# Side-chain replacements in an antibody against a Cyanovirin-N domain

A tryptophan, the only one in the target sequence, sits in a loop a few residues after a pair of prolines. The target is a Cyanovirin-N domain-containing protein from Trichoderma, and the binder is an antibody Fv.

Target sequence: MQTKSFAALAIVALGQFIAGASANSGYAGSCTNIQIYPPDGNTNYWKIAADCKNNAGQTNLNTKINIDSCFSNSNGALVAQLNGSFHSSCTNIILTGTVLSASCRNTGGANVNTSIDTNNVIGNADGALYCFNQGNL

Starting design: VH: QVQLVQSGAEVKKPGASVKVSCKASGYTFTKYNIHWVRQAPGQRPEWMGWIYVGEDFTKYSQKFQDRVNLTRDTSASTVFMELINLRFEDTAIYYCIRLDKYNPWGQGTLVTVSS VL: EIVLTQSPLSLPVTLGQPASISCRSSQDLSRARGDIELNWFQQRPGQSPRRLIYKVSNRDSGVPDRFSGSGSGTDFTLRISRVEAEDIGVYYCMQGTFEPYTFGQGTRLEIK

The predicted pose of the binder on its target:
């Protein structure tokens, strides 16, 4: 379980961390109380909520982003992808700090444990969460 | 039509536990959150937490997180609220609720904690 | 935790007259991005609460148009344009913007 991803994790981890270094990421540096929410009867997407500083130095409380717009399942791996709709093929969705984890179906039909650091993908613009210069709820 | 039907009243001693059921009908059970709220006699309602039935995903009020457990049985379209280590202060009517645009409430379950 | 303070706590009203109930939040609810989840509930004697208004000003299905909600920031109001006998009960505001979700202490509406 924990050992089979070691080599792939190292390669993927470097790529993921480097890809998330843009000005469009790093929300954890200016947001606190980071939490995840499942779909409700009104919406069919998962959300991250956080308390985020705006440019005036005030904290916008409980600002939210649709994370099905930020992540997809690529052959059992969570990846950053605009409108990737990751939850349609992933279960056991958990947020620990900024790390999003899930069990995602690969192209062979097996369920594979995977994670991605959302801090490398989601940014805070003036108290609003976004990914790929897209976002907000 | 959408309904939430709860189990009957309970009388418990301090230190015991109670498990209240909430059976849903009239909608796709796995697509909605079920919230739990209690109301002690003469008091305002107090939110306890919720469960997203589609995944076994729960959120609890900080006040209750050490004593409350929310579970579901999707085959029976039923959510359960268990409260352990009961105190006299836990005497209240317990409601299950969908807090979405349809907003149905269960009929309430009176839990009385007495010696 | 956000405290919601309602006034008045007891509201005697003559049939056919308007009624207003105030709800003040201990924190500015507009600091949250998105819609303000400020709701109003009616609890008739011996019954479960019923939601009347959601997201400040939207009436639930089947709620008479004599009920309206308004407000922003910290101050919110439920208004009944013409009180009817069936409106007797306790009214609660509730916020679902910030966890833990919290309720006001209630306003008991009575017919004089």
């Amino acid at each position: 379980m924990q050992t089979k991803s070691f080599a792939a994790l190292a390669i993927v981890a470097l790529g993921q961390f480097i890809a998330g270094a843009s000005a469009n990421s790093g929300y954890a540096g200016s947001c606190t109380n980071i939490q995840i929410y499942p779909p409700d009867g009104n919406t069919n997407y998962w959300k991250i909520a956080a308390d985020c500083k705006n440019n005036a130095g005030q904290t916008n409380l409980n600002t939210k982003i649709n994370i099905d717009s930020c992540f997809s399942n690529s052959n059992g791996a969570l990846v950053a992808q605009l409108n990737g709709s990751f939850h349609s093929s992933c279960t056991n969705i958990i947020l620990t700090g900024t790390v999003l984890s899930a069990s995602c179906r690969n192209t062979g039909g097996a369920n594979v444990n995977t994670s991605i650091d959302t801090n490398n993908v989601i940014g805070n613009a003036d108290g609003a969460l976004y990914c790929f210069n897209q976002g907000n709820l | 039509q959408v309904q939430l039907v709860q189990s009957g009243a309970e009388v418990k001693k301090p230190g015991a536990s109670v498990k209240v059921s909430c059976k849903a009908s009239g909608y796709t059970f796995t697509k909605y959150n079920i919230h739990w709220v209690r109301q002690a006699p003469g008091q305002r309602p107090e939110w306890m937490g919720w469960i997203y039935v589609g995944e076994d995903f729960t959120k609890y009020s900080q006040k209750f997180q050490d004593r409350v457990n929310l579970t579901r049985d999707t085959s029976a379209s039923t959510v359960f609220m268990e409260l352990i280590n009961l105190r006299f202060e836990d005497t209240a009517i317990y409601y299950c609720i969908r807090l979405d645009k349809y907003n149905p409430w269960g009929q309430g379950t009176l839990v009385t904690v007495s010696s | 935790e956000i405290v919601l303070t309602q006034s008045p706590l007891s509201l005697p009203v003559t049939l056919g007259q308007p009624a207003s109930i105030s709800c003040r939040s201990s924190q500015d609810l507009s600091r949250a991005r998105g819609d303000i989840e400020l709701n109003w509930f009616q609890q008739r004697p011996g019954q479960s609460p019923r939601r009347l208004i959601y997201k400040v000003s939207n009436r639930d299905s089947g709620v008479p148009d004599r009920f309206s909600g308004s407000g922003s920031g910290t101050d919110f109001t439920l208004r009944i344009s013409r009180v009817e006998a069936e409106d007797i009960g306790v009214y609660y505001c509730m916020q679902g913007t910030f966890e833990p979700y919290t309720f006001g202490q209630g306003t008991r509406l009575e017919i004089k």

The prefixes H: and L: mark the binder's heavy and light chains, and target residues have no prefix. Numbering is sequential along each chain. All structures and binding changes here are computed predictions, not observations. Each trial modifies the running best, and its replacements are kept only if it ranks higher.

## Trial 1: H:Y32T + L:T97I

H:Y32T + L:T97I ranks higher than the start and becomes the running best. The starting design cannot be placed reliably on the target, so there are no old contacts to compare. Now L:I97 in CDR-L3 hydrogen-bonds to N62 through its backbone, while H:T32 in CDR-H1 has no consistent partner. Neither replacement can be credited alone.

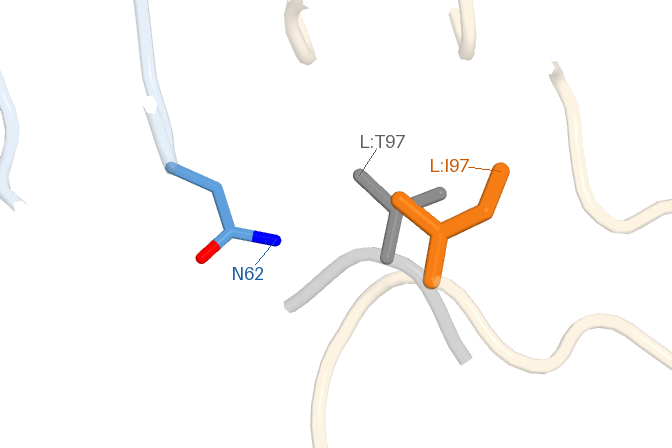
L:T97I beside N62, with the old side chain gray, the new one orange and the target's residues blue. In every panel, a dashed line is a polar contact in that particular model; a bond that most other predictions lack is treated as absent in the text.

## Trial 2: H:K101E

Predicted affinity falls with H:K101E, a charge reversal in CDR-H3. The lysine's backbone hydrogen-bonds to N42, whereas glutamate only grazes G41 and N42. Elsewhere, L:R33 loses its backbone bond to L61 and L:G34 gains one to L137. An added negative charge may be unwelcome near the loop carrying D40.

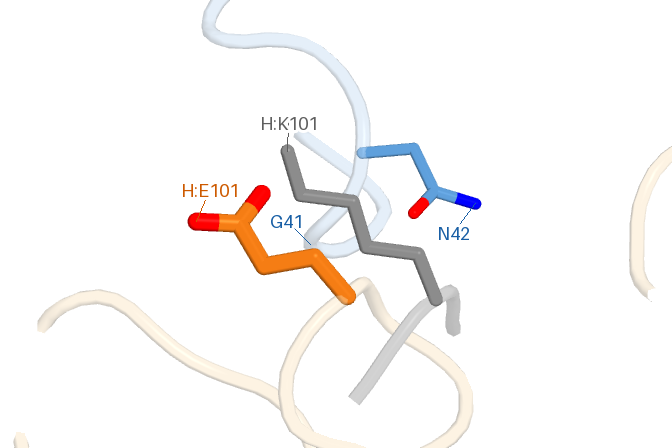
H:K101E with target residues G41 and N42.

## Trial 3: H:N33Y + L:F98Y

H:N33Y + L:F98Y ranks far lower. In the running best, H:N33 in CDR-H1 rests against D40 and L:F98 in CDR-L3 against L61, but the variant has no dependable placement. Either a bulky ring near D40 or a new hydroxyl near hydrophobic L61 could be responsible.

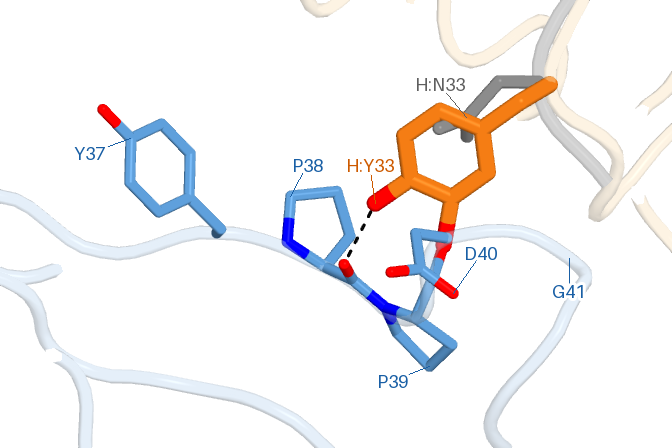
H:N33Y with the target stretch from Y37 to G41.

## Trial 4: L:R31N

With L:R31N, the design is predicted to bind much more weakly. The CDR-L1 arginine lies against L61, and their backbones share a hydrogen bond. With asparagine, the whole pose becomes uncertain. Asparagine has the same backbone groups, so the long side chain probably helps hold this loop in place.

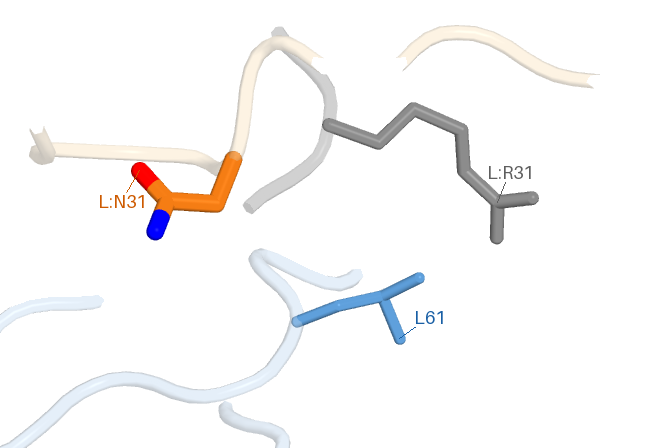
L:R31N near L61, with the variant superimposed on the earlier design's pose.

## Trial 5: H:F57M

The modelled interface improves with H:F57M, which is carried forward. Phenylalanine at this CDR-H2 position contacts I36 and P38, while methionine contacts P38 and the tryptophan, W46. A flexible hydrophobic chain may fit against these two rings better than a rigid phenyl group does.

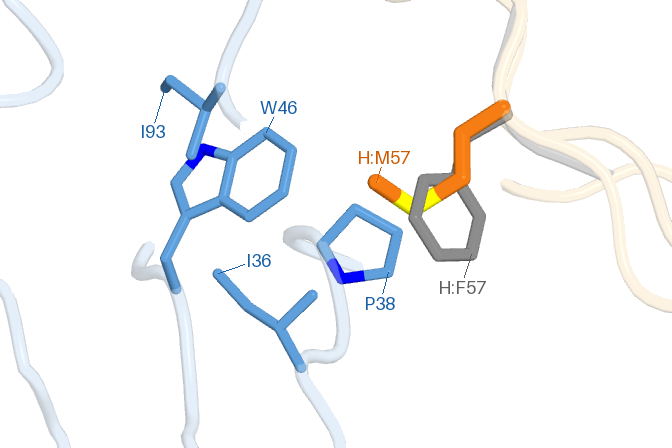
H:F57M among I36, P38, W46 and I93.

## Trial 6: L:E99M

L:E99M, in CDR-L3, ranks lower. Methionine settles against Y37, which glutamate only brushes, but H:E55 loses its packing against T91. A local gain seems to be outweighed by a cost elsewhere in the interface.

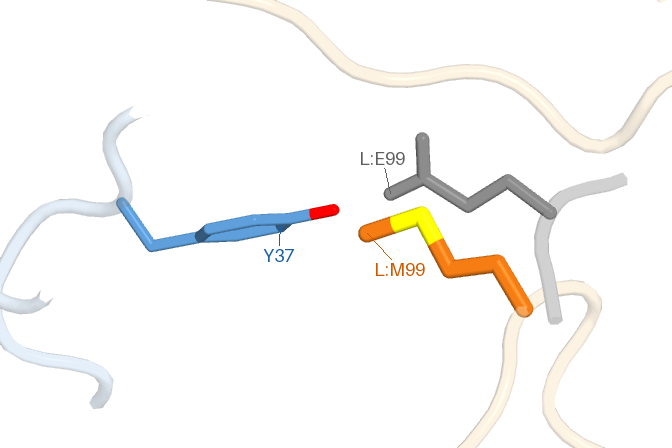
L:E99M beside target residue Y37.

## Trial 7: H:D100P

Predicted affinity falls sharply with H:D100P. The CDR-H3 aspartate sits against G41, and the proline variant finds no reliable pose. Proline removes both the carboxylate and the backbone NH and restricts the loop's shape, any of which could matter.

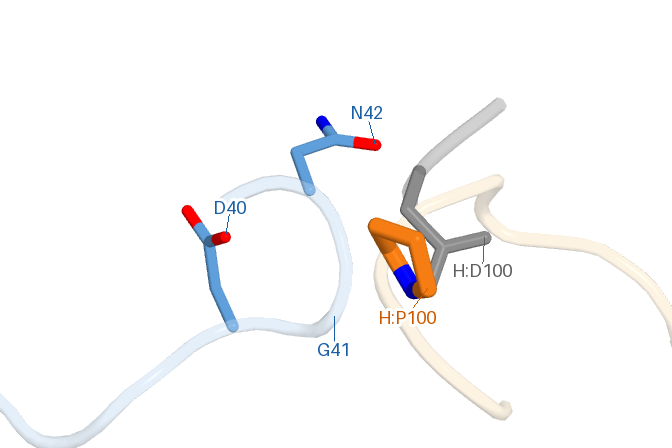
H:D100P with D40, G41 and N42.

## Trial 8: H:K31L + L:R31G

Under H:K31L + L:R31G, the modelled interface deteriorates severely. In CDR-H1, H:K31 only skims P39, D40 and G41, and leucine skims P39 alone. L:G31 gives up the arginine's packing and backbone bond with L61. Trial 4 makes the light-chain replacement the likelier cause, though this pair cannot establish that.

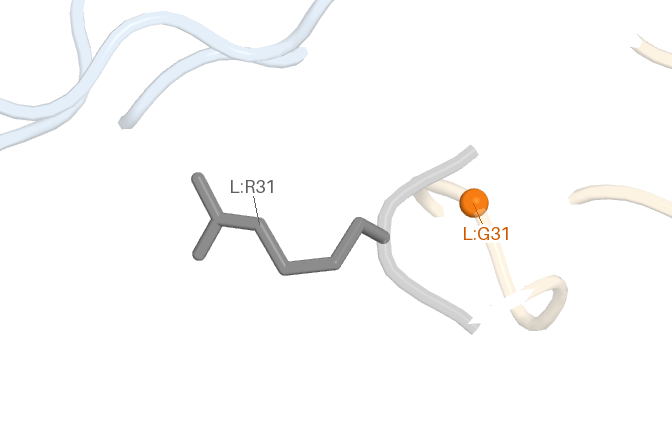
L:R31G, with the old binder superimposed on the new pose and no target residue near enough to draw.

## Trial 9: H:Y52V

H:Y52V ranks far below the running best. This CDR-H2 tyrosine packs against P38, P39 and W46, and with valine the binder cannot be positioned with confidence. Aromatic faces pair well with proline rings, and valine is probably too small to span this patch.

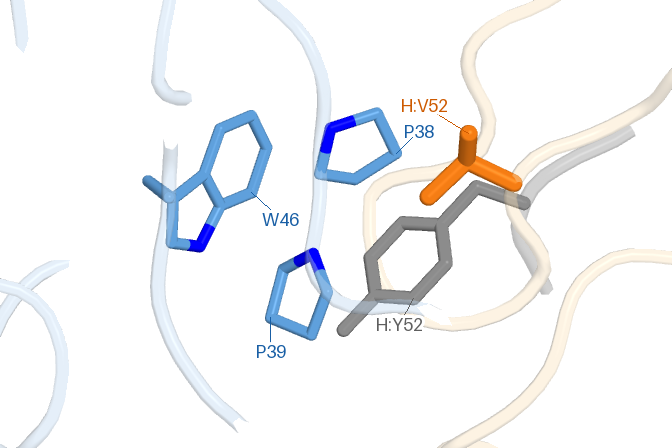
H:Y52V near P38, P39 and W46, with the variant superimposed on the earlier design's pose.

## Trial 10: H:N33Q

H:N33Q is predicted to bind more tightly and becomes the running best. By this stage, H:N33 makes only glancing contact with P38 and P39. Glutamine hydrogen-bonds to the backbones of both and packs against P38 and D40. Its extra methylene plausibly brings the amide within reach of the proline carbonyls.

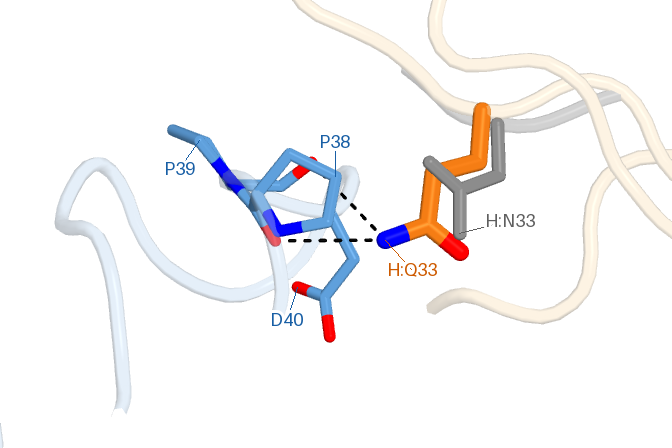
H:N33Q with P38, P39 and D40.

## Trial 11: H:M57N

With H:M57N, predicted affinity falls. Methionine's packing against P38 and W46 gives way to faint contact with W46 and I93, and H:K59 loses its hydrogen bond to Y37. A short polar amide appears poorly matched to this hydrophobic surface.

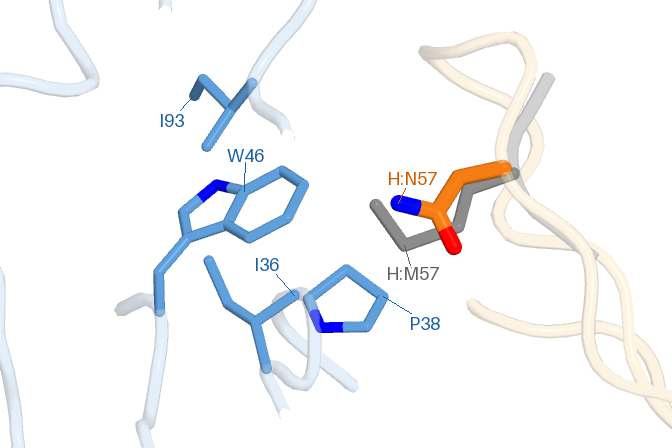
H:M57N among I36, P38, W46 and I93.

## Trial 12: H:D100H

The modelled interface deteriorates markedly with H:D100H. In the running best, aspartate now hydrogen-bonds to the G41 backbone as well as resting against that residue. Histidine merely brushes D40, G41 and N42, and the bond from H:K59 to Y37 disappears. The ring probably cannot reproduce the compact carboxylate's fit.

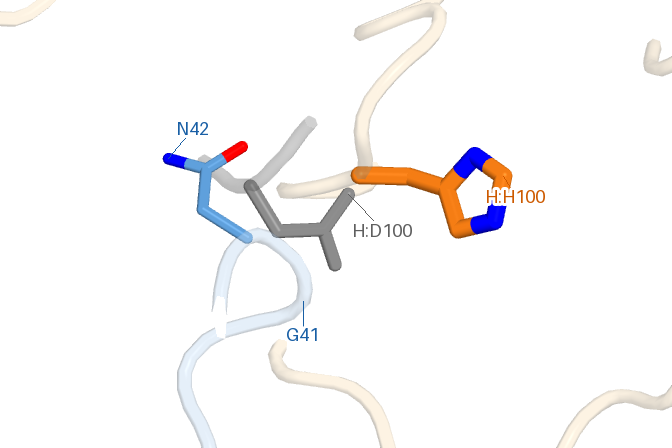
H:D100H near G41 and N42, with the old binder superimposed on the new pose.

## Trial 13: H:Q33Y

H:Q33Y is predicted to bind far more weakly. Tyrosine keeps the packing against P38 and D40 and the bond to the P38 backbone, but loses the bond to P39. In CDR-H2, packing is lost between H:W50 and P38, H:Y52 and W46, and H:E55 and T91. The larger ring may wedge that loop away from the target, which would also fit trial 3.

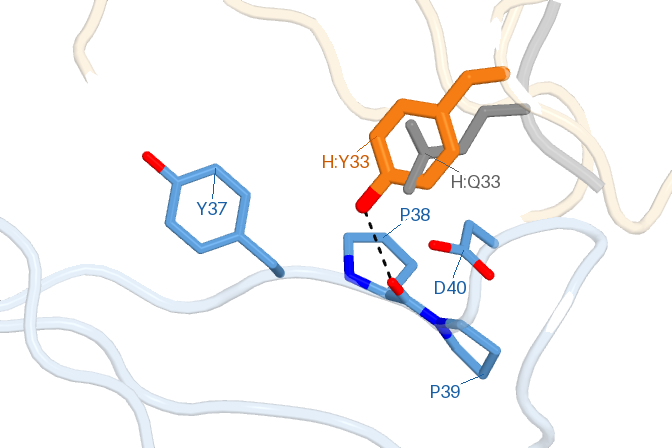
H:Q33Y with Y37, P38, P39 and D40.

## Trial 14: L:A32L

L:A32L, in CDR-L1, ranks lower. Alanine has marginal contact with L61, and leucine has equally little with N60. The losses fall on the neighbours: L:R31 and L:R33 both give up backbone bonds to L61, and L:R31 also loses its packing there. A small residue may let this loop lie close to the target strand.

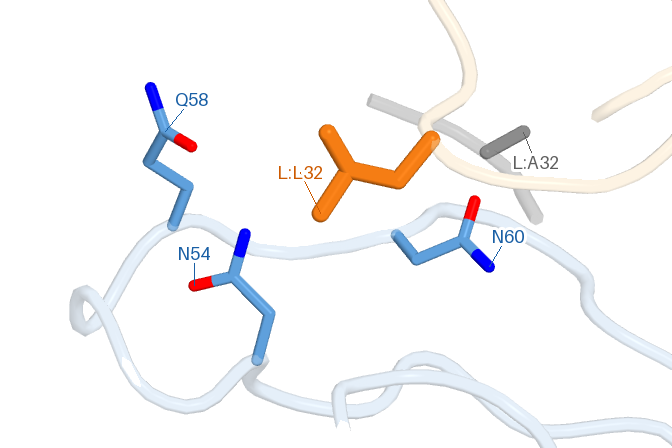
L:A32L near N54, Q58 and N60, with the old binder superimposed on the new pose.

## Trial 15: H:W50Y + L:I97H

Predicted affinity falls steeply with H:W50Y + L:I97H. In CDR-H2, tryptophan covers Y37 and P38, while tyrosine covers only P38. L:H97 bonds to and packs against N62, where isoleucine uses its backbone. H:K59 trades its hydrogen bond to Y37 for packing, and L:R31 loses its backbone bond and packing with L61. Both chains lose contacts, and the cost cannot be assigned to one replacement.

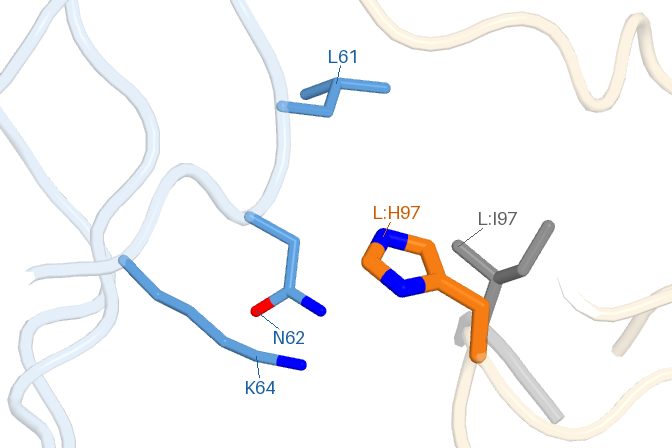
L:I97H with L61, N62 and K64.

## Trial 16: H:Y52M

H:Y52M ranks much lower. Tyrosine's contacts with P38, P39 and W46 give way to an uncertain pose. Since methionine and valine both fare badly, hydrophobicity alone seems insufficient here, and the flat ring may be what matters.

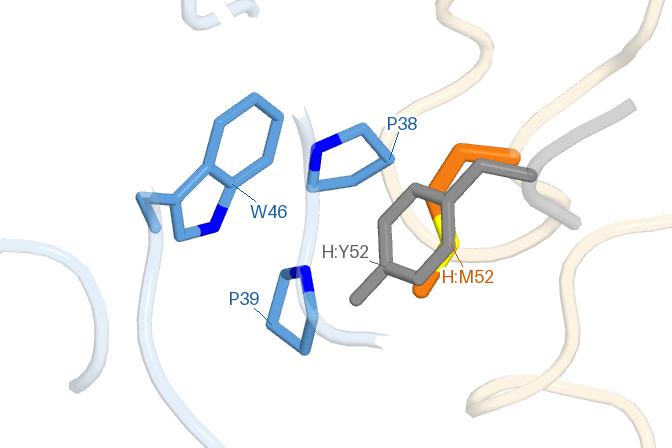
H:Y52M near P38, P39 and W46, with the variant superimposed on the earlier design's pose.

## Trial 17: H:D100N

With H:D100N, the design is predicted to bind more weakly. Asparagine loses the hydrogen bond and packing at G41 and only grazes D40 and N42. It costs less than proline or histidine, which suggests that aspartate's shape and charge both contribute.

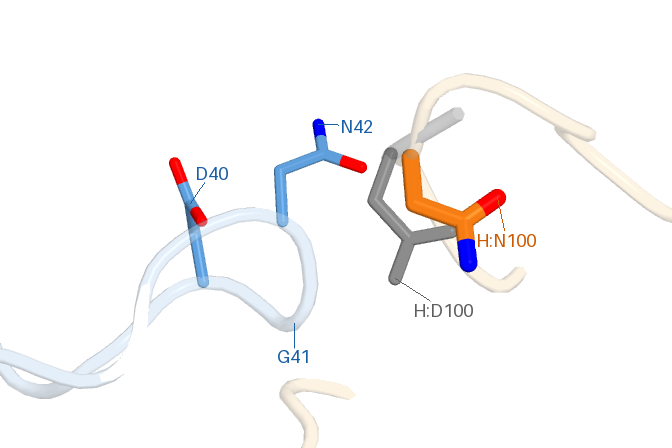
H:D100N with D40, G41 and N42.

## The final design

The overall best carries H:Y32T + H:N33Q + H:F57M + L:T97I. It ranks far higher than the start, though confidence in its predicted interface is only moderate.

Final sequence: VH: QVQLVQSGAEVKKPGASVKVSCKASGYTFTKTQIHWVRQAPGQRPEWMGWIYVGEDMTKYSQKFQDRVNLTRDTSASTVFMELINLRFEDTAIYYCIRLDKYNPWGQGTLVTVSS VL: EIVLTQSPLSLPVTLGQPASISCRSSQDLSRARGDIELNWFQQRPGQSPRRLIYKVSNRDSGVPDRFSGSGSGTDFTLRISRVEAEDIGVYYCMQGIFEPYTFGQGTRLEIK

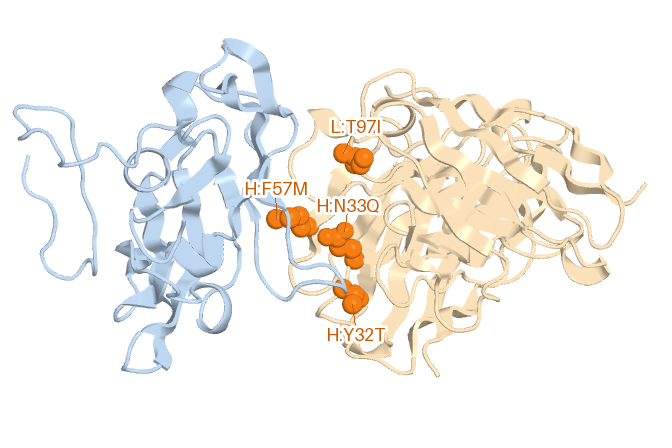
The final complex, with the target pale blue, the binder pale orange and side chains that differ from the start as orange spheres.

## What this target wants from a binder

The predictions favor broad packing over Y37, P38, P39 and W46, supplied by aromatic H:W50 and H:Y52 and flexible, hydrophobic H:M57. Around this patch they favor polar groups with suitable reach: glutamine at H:33 for the proline carbonyls and aspartate at H:100 for the G41 backbone. Further hydrogen bonds join H:K59 to Q35 and Y37, H:E55 to the N92 backbone, and the H:K101 backbone to N42.

The light chain holds L61 and N62 through the backbones of L:R31, L:R33 and L:I97, with packing from L:R31 and L:F98. Here the predictions favor a long arginine at L:31 beside a small alanine at L:32.

They disfavor aliphatic side chains at H:52, tyrosine's bulk at H:33, a short amide at H:57, charge reversal at H:101, methionine at L:99 and every tested substitute for H:D100. They also argue against gaining one local contact at the expense of established ones elsewhere.